Side-chain swaps in a nanobody against a Neobacillus HPr protein

The nanobody covers a mostly hydrophobic surface on the HPr family phosphocarrier protein from Neobacillus. Helices supply leucines and threonines, loops add a valine, a leucine and a methionine, and a strand contributes an arginine.

Target sequence: MMQQTVELNNMDVLGLKPITQLVQEASRFHSEISLTHKGRKVNLKSLLGVTTLMLGNKQKVTIETSGQDEKEALEHLLKKLESFS

Starting nanobody sequence: QVQLVETGGGLVQPGGSLRLSCTASGFTSGIYISNWVRQAPGKGLEWLSGILSIDDRTSYADSVKGRFTISRDNAKNTLYLQMNSLQPDDTAVYFCARRDLYEDGGITTAMFYWGQGTQVTVSS

Predicted starting complex, target first:
Amino acid sequence: MMQQTVELNNMDVLGLKPITQLVQEASRFHSEISLTHKGRKVNLKSLLGVTTLMLGNKQKVTIETSGQDEKEALEHLLKKLESFS
Amino acid sequence: QVQLVETGGGLVQPGGSLRLSCTASGFTSGIYISNWVRQAPGKGLEWLSGILSIDDRTSYADSVKGRFTISRDNAKNTLYLQMNSLQPDDTAVYFCARRDLYEDGGITTAMFYWGQGTQVTVSS
């Protein structure tokens, strides 16, 4: 299991398009992937789940990956978050 | 088919209040986030507030927290923004926007919708 806490930046004004892309990218990996915000943990592969977090810029989240490809998954998702500009 | 229509904009003096409405029609999703967004003259888009359809949880930008209140009336398919203590720098076109989740055959998709906006002007 690997994890990283990051601050969300470079989201569009609604944050909705980057969140959809993040969920799509997470779904490419075999690992279990979770996203935690203010104590609420959801499956990052679930667009419904992530939507319930109502995420926006300047909020801190923790990405957790666990499984065969956990390292690749975490690195890819962190890179994806940085590409949101 | 689907439509978002904002109303309630206008001219108000500093310190005044306005309530904006956004009527939704043609939508079939039960899971969505409704939002208020504004664009001041010469500025980019600024997200103000959102409300989640499934439990009415709300979120606010720091710039409007305490002055603006988002709410909705599900029976009327209407989203509201109560704006109090308005100041000249609140002058903008105000948009409602929503992101709807649709599920079909185990596939979840999201659609983005915007109204055409309503002008709010805060001036003496």
């Amino acid at each position: 299991m690997m994890q990283q806490t990051v601050e969300l930046n470079n989201m569009d004004v609604l944050g909705l398009k980057p969140i959809t892309q993040l969920v799509q990218e997470a779904s490419r990996f075999h690992s279990e992937i979770s996203l935690t915000h203010k104590g609420r943990k959801v499956n990052l592969k679930s667009l419904l789940g992530v939507t319930t977090l109502m995420l926006g810029n300047k909020q801190k989240v923790t990405i957790e990956t666990s499984g065969q490809d956990e390292k690749e998954a975490l690195e890819h998702l962190l890179k994806k978050l940085e590409s949101f500009s | 088919q689907v439509q978002l229509v904002e109303t309630g904009g206008g001219l108000v003096q500093p310190g005044g209040s306005l309530r904006l409405s956004c009527t939704a029609s043609g939508f079939t999703s039960g899971i969505y986030i409704s939002n208020w967004v504004r664009q001041a003259p010469g500025k980019g888009l600024e997200w103000l507030s959102g409300i989640l359809s499934i439990d009415d949880r709300t979120s606010y930008a720091d710039s409007v927290k305490g002055r603006f209140t988002i709410s909705r009336d599900n029976a009327k398919n209407t989203l509201y923004l109560q704006m109090n203590s308005l100041q000249p720098d609140d002058t903008a076109v105000y948009f409602c926007a929503r992101r709807d989740l649709y599920e079909d055959g185990g596939i979840t998709t999201a659609m983005f919708y915007w109204g055409q906006g309503t002008q709010v002007t805060v001036s003496s």

All structures and binding effects described here, however plausible, are computed predictions and not measurements. Residues are numbered sequentially along each chain, without an antibody numbering scheme.

In the starting design, the binder's framework residues V37, L45 and W47 gather around target V13, while binder N35 and W114 meet target L14. In CDR1, I31 contacts target L48, and I33 contacts target T51 and M54. In CDR2, L52 and R57 lie by target T52. In CDR3, R99 and F112 cover target L16, and L101 and T108 cover target L47. Each variant is made from the best design so far and compared with it.

R57K/L101V/T108N is a predicted loss for binding. In the starting design, binder R57 hydrogen-bonds to the backbone of target T52, L101 spans target L47, L48 and T51, and T108 rests against target L47. The variant cannot be placed reliably on the target, so its new contacts are unknown. A shorter valine and a more polar asparagine may cover the helical leucines less well, but no single swap can be blamed.

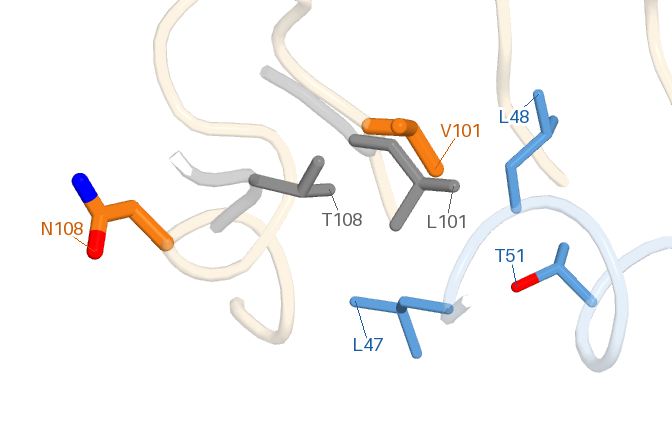
L101V and T108N, laid onto the earlier design's pose, near target L47, L48 and T51, with old side chains gray, new ones orange and target residues blue. Dashes in these pictures mark polar contacts in a single prediction; the discussion ignores those that don't recur across predictions.

With F112I, the binder is predicted to bind more strongly than the starting design. The phenylalanine in CDR3 contacts target L16, whereas the isoleucine reaches both L14 and L16. A compact, branched side chain appears to fit these leucines better than a flat ring does. F112I is carried forward.

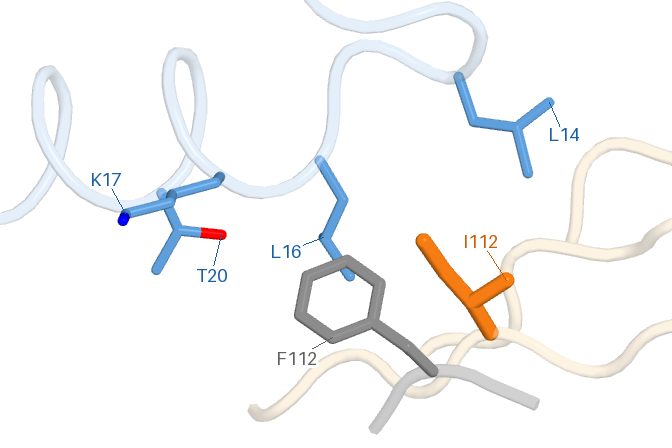
F112I beside target L14, L16, K17 and T20.

L52I leaves the binder's modelled hold on the target looser, and it is not kept. Both side chains at this CDR2 position lie against target T52 and M54, so the contacts do not explain the difference. Isoleucine branches closer to the backbone, a shape that may sit less comfortably here.

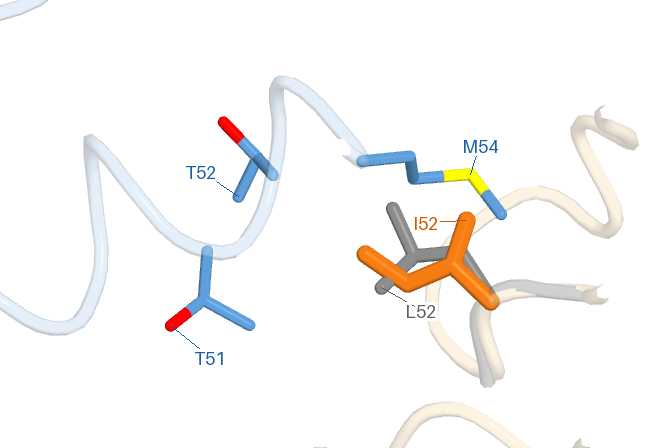
L52I beside target T51, T52 and M54.

S59G/R99S/T109E is expected to render the binder far less sticky toward the target. Before the swaps, binder R99 lies against target L16 and hydrogen-bonds to the backbone of L14. Binder S59 only grazes target M54 and Q59, as binder T109 does target L47. No dependable binding geometry emerges for the variant. Shortening residue 99 plausibly uncovers the target's leucines, although the flexible glycine or the new charge may also contribute.

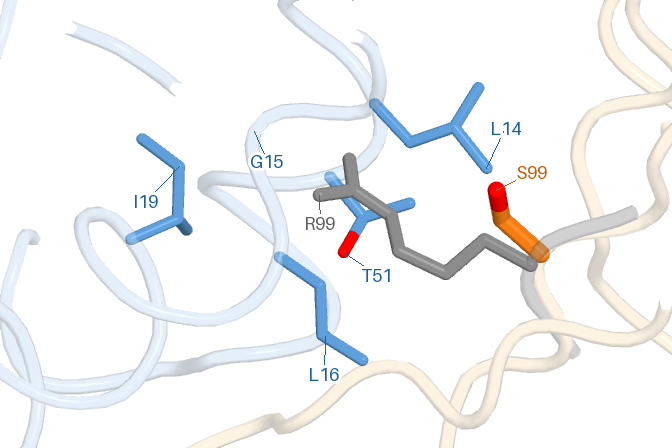
R99S, laid onto the earlier design's pose, near target L14, G15 and L16.

I54F is a large predicted loss for binding. Binder I54 sits in CDR2 and makes only slight contact with target T52, yet with phenylalanine there the arrangement of the complex becomes uncertain. So small a contact does not account for the result. The ring may crowd the interface or disturb the loop that carries binder L52 and R57.

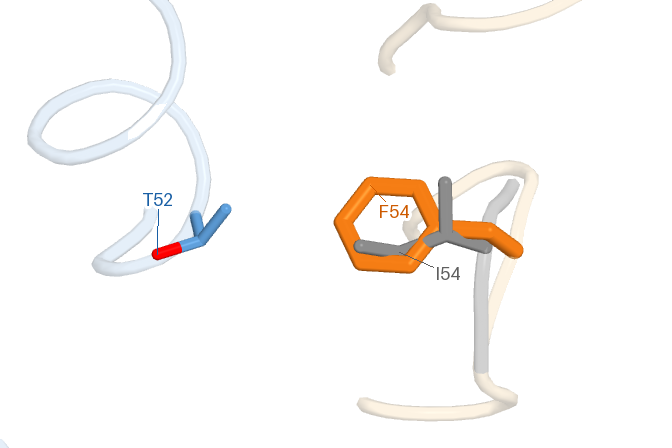
I54F beside target T52.

The R99Y/L101Y variant is computed to bind far more weakly than the best design so far. These CDR3 residues serve both groups of target leucines, with R99 at target L14 and L16, and L101 at target L47, L48 and T51. The variant has no well-defined position on the target. Rigid rings with polar tips may be hard to fit here, though either tyrosine could be responsible.

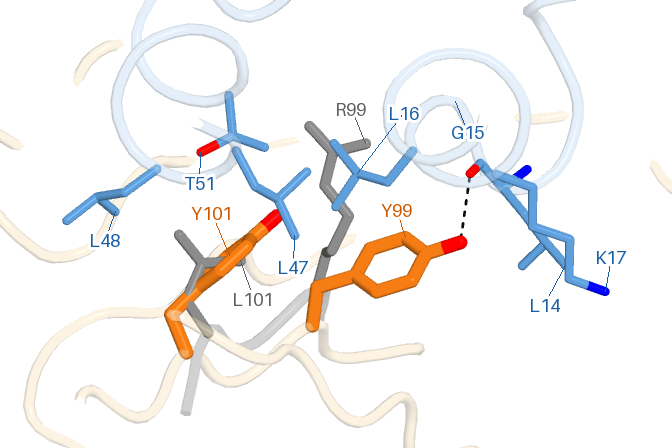
R99Y and L101Y among target L14, L16, L47, L48 and T51.

I112V leaves the predicted hold about as it was. Valine keeps the contacts that isoleucine makes with target L14 and L16, which suggests that a branched aliphatic shape matters more than the extra carbon. The best design so far retains I112.

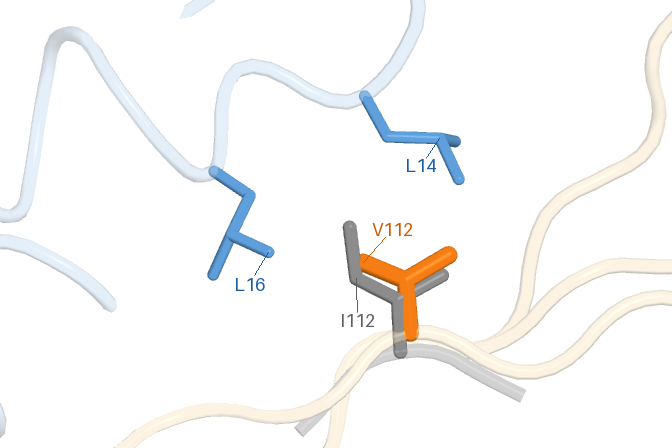
I112V beside target L14 and L16.

G50E/L101I renders the binder much less sticky in the prediction. Binder G50, in CDR2, lies just within reach of target M54, and binder L101 covers target L47, L48 and T51. The new contacts cannot be assigned with confidence. Glutamate may force bulk and charge into a space suited to glycine, and isoleucine may follow the helix less closely than leucine.

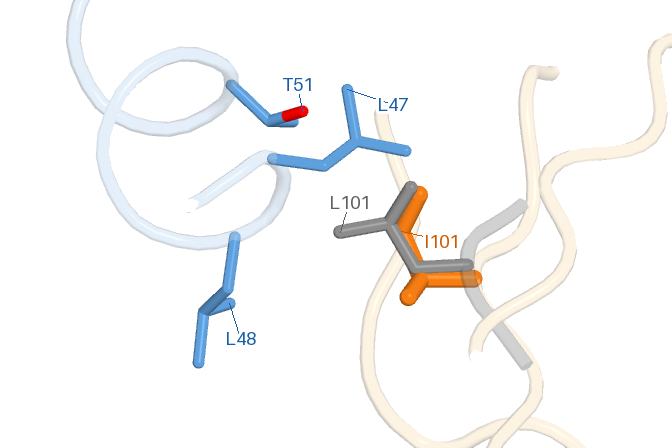
L101I, laid onto the earlier design's pose, near target L47, L48 and T51.

I31V/G50W/L101V is a large computed loss for binding. Binder I31 and L101 both contact target L48, and both are shortened, while the largest side chain replaces the glycine near target M54. The modelled complex is too uncertain to interpret. Thinner coverage of the helix and crowding at binder position 50 are both possible causes.

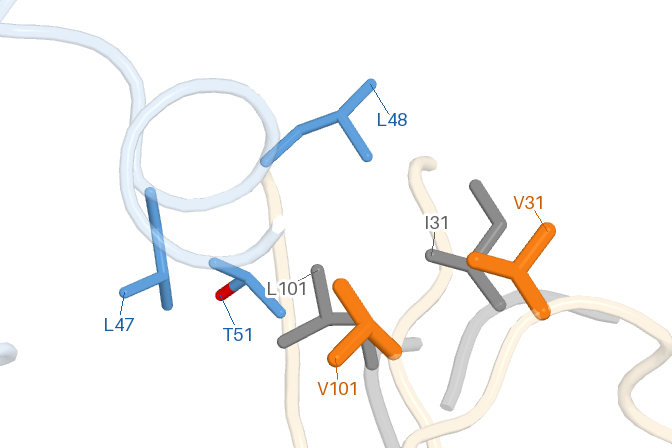
L101V and I31V, laid onto the earlier design's pose, near target L47, L48 and T51.

With R99L/M111H, the binder is expected to bind more strongly than the best design so far. Binder residue 99 gives up its contact with target L16 and its hydrogen bond to the L14 backbone, and settles against target T51. Binder L52 also loses target M54, while residue 111 has no persistent contact in either form. The contacts alone do not explain the gain, but leucine may be easier than a charged arginine to bury against this nonpolar surface. Both swaps are carried forward.

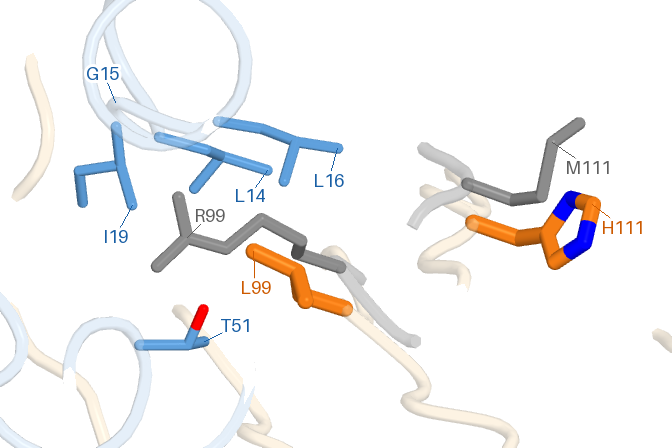
R99L and M111H with target L14, L16, I19 and T51.

E103R leaves the modelled hold far looser. Binder E103, in CDR3, only brushes target L48, and the variant finds no reliable placement, so direct contacts offer little explanation. Reversing the charge might change the shape of the loop or its electrostatic match with the target.

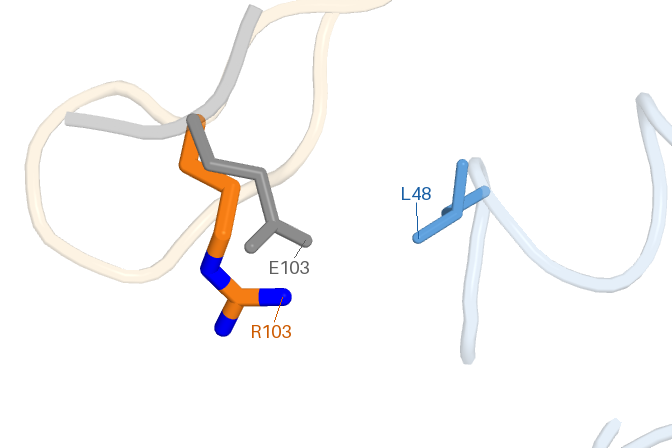
E103R, laid onto the earlier design's pose, near target L48.

D56G/Y102K/I112T is predicted to make the binder less sticky. Binder positions 56 and 102 have no lasting contact with the target before or after. At binder position 112, threonine keeps target L14 but loses L16. Threonine resembles the tolerated valine in shape, so its hydroxyl may be a poor match for the leucines, although indirect effects of the other swaps cannot be excluded.

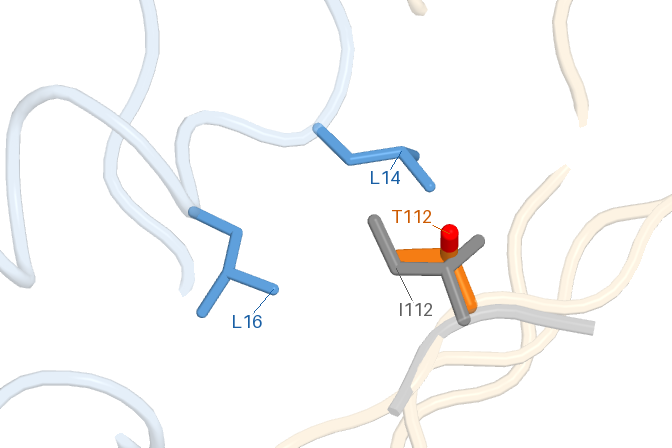
I112T beside target L14 and L16.

I33V/L99I/H111M is a predicted gain for binding. Binder residue 99 moves from target T51 to L14 and L16, and binder A97 gains a contact with target L14. In CDR1, V33 keeps target M54 but loses T51, while binder residue 111 returns to methionine, still without steady contact. Closer nonpolar packing around target L14 and L16 is a plausible cause, though L99I is not tested alone. All three swaps are carried forward.

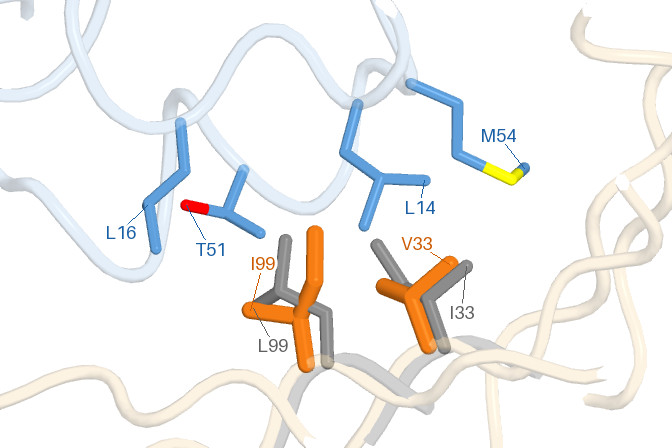
L99I and I33V with target L14, L16, T51 and M54.

The R57T/T108N variant is computed to bind far more weakly than the best design so far. Binder R57 lies against target R40, despite their like charges, and hydrogen-bonds to the backbone of target T52. Threonine loses that bond and only skims target R40 and M54. Binder residue 108 trades firm contact with target L47 for glancing contacts with S46, L47 and L48. Both sites loosen, and either may drive the result.

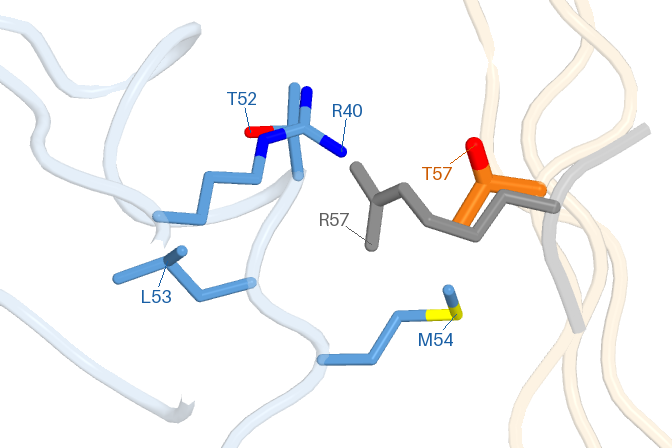
R57T beside target R40, T52, L53 and M54.

V33I/T108V leaves the expected hold essentially unchanged. Binder I33 regains target T51, and V108 reaches target L48 as well as L47, but binder I99 loses target L16. These shifts may offset one another, and neither swap is kept.

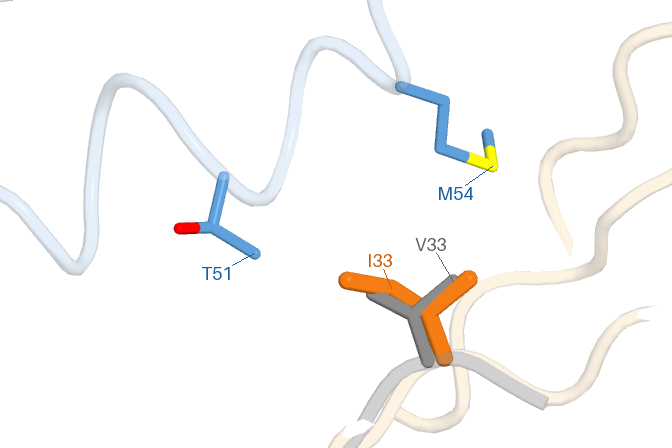
V33I beside target T51 and M54.

R57E/A110S/I112Y renders the modelled binder far less sticky. The swaps remove the arginine that bonds to target T52, add a hydroxyl where binder A110 meets target L16, and put a ring beside target L14 and L16. The variant's position on the target is unresolved. Glutamate could in principle pair with target R40, but any such attraction appears insufficient in this combination.

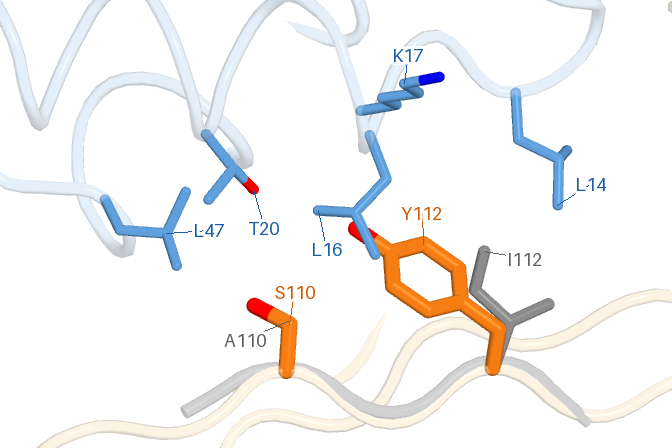
I112Y and A110S, laid onto the earlier design's pose, near target L14, L16 and L47.

N35L/A97E/I112A is a large predicted loss for binding. Binder L35 still contacts target L14, but E97 hardly reaches it, and binder A112 and W114 both lose it. Binder A112 keeps target L16, and binder W47 gains target G56. The pattern suggests that the nonpolar enclosure around target L14 opens when a charge is added and a neighbouring side chain is trimmed.

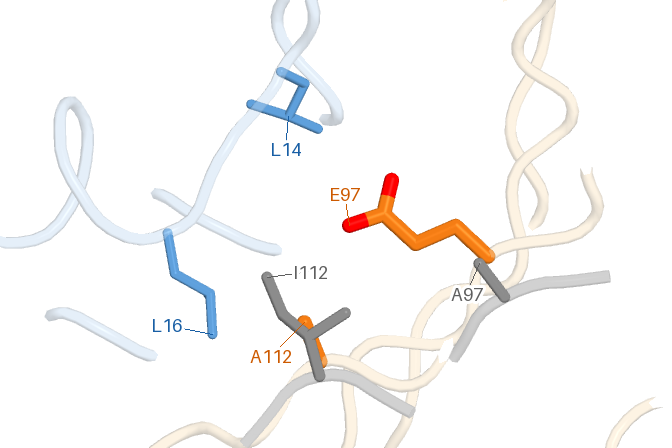
I112A and A97E beside target L14 and L16.

With N35M alone, the binder is expected to bind far more weakly than the best design so far. Methionine at this CDR1 position still contacts target L14, but binder A97 and I99 no longer do. The longer side chain may displace that leucine from its other partners, so added hydrophobicity need not improve a hydrophobic site.

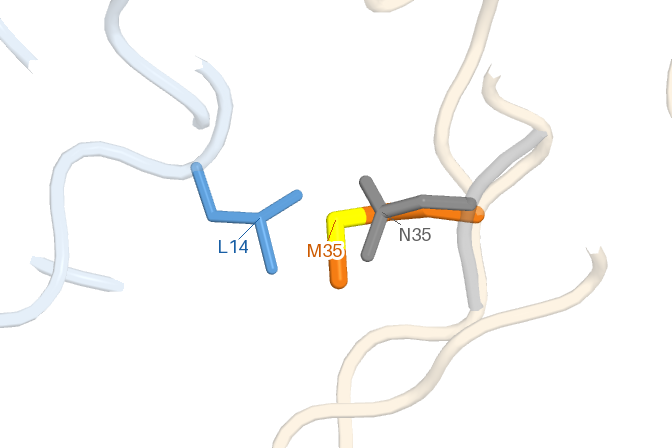
N35M beside target L14.

N35F/R57M/I99W leaves the predicted hold much looser. Large rings replace binder N35 and I99, which both contact target L14, and methionine cannot make the side-chain hydrogen bond from binder R57 to target T52. No trustworthy model of this complex is obtained. Crowding around target L14 would agree with the N35M result, but the swaps cannot be separated.

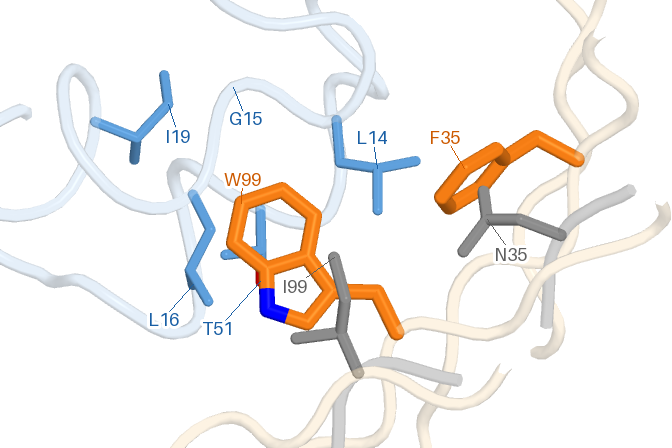
I99W and N35F with target L14, L16, I19 and T51.

The best design overall is the one produced by I33V/L99I/H111M, which differs from the start by I33V/R99I/F112I. It is predicted to bind far better than the starting design, and its interface is modelled with confidence.

Final nanobody sequence: QVQLVETGGGLVQPGGSLRLSCTASGFTSGIYVSNWVRQAPGKGLEWLSGILSIDDRTSYADSVKGRFTISRDNAKNTLYLQMNSLQPDDTAVYFCARIDLYEDGGITTAMIYWGQGTQVTVSS

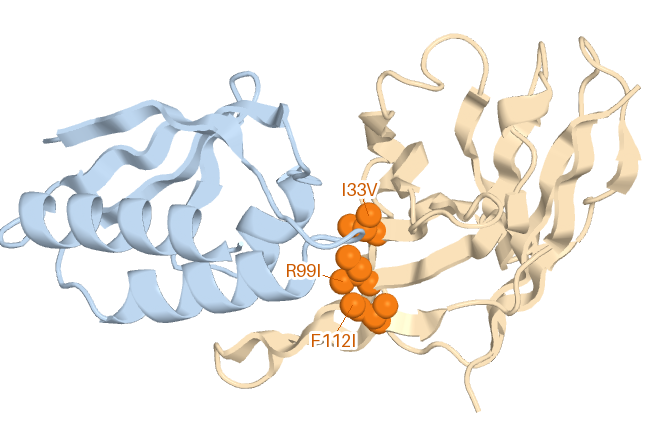
The whole final complex, with the target pale blue, the binder pale orange and the side chains that differ from the start as orange spheres.

The predictions favor a binder that surrounds target L14 and L16 with compact nonpolar side chains. Isoleucine at binder position 99 and isoleucine or valine at 112 suit this role, supported by binder A97, A110, W114 and a modestly sized N35. Framework V37, L45 and W114 cover target V13. On the helical patch, the favored design keeps binder I31 against target L48, L101 against target L48 and T51, and T108 against target L47. Binder V33 and S59 meet target M54. At target T52, leucine is favored over isoleucine at binder position 52, and binder R57 supplies a hydrogen bond to the backbone despite nearby target R40.

The predictions disfavor methionine at binder position 35, phenylalanine at 54 or 112, and arginine at 103, each on the evidence of a single swap. Less directly, they argue against rings at 99, bulk at 50, charge at 97, asparagine at 108, a polar or very small residue at 112, and replacing R57 or L101, since those changes appear only in combinations. Overall, this surface is predicted to reward closely fitting aliphatic side chains more than added size or hydrophobicity.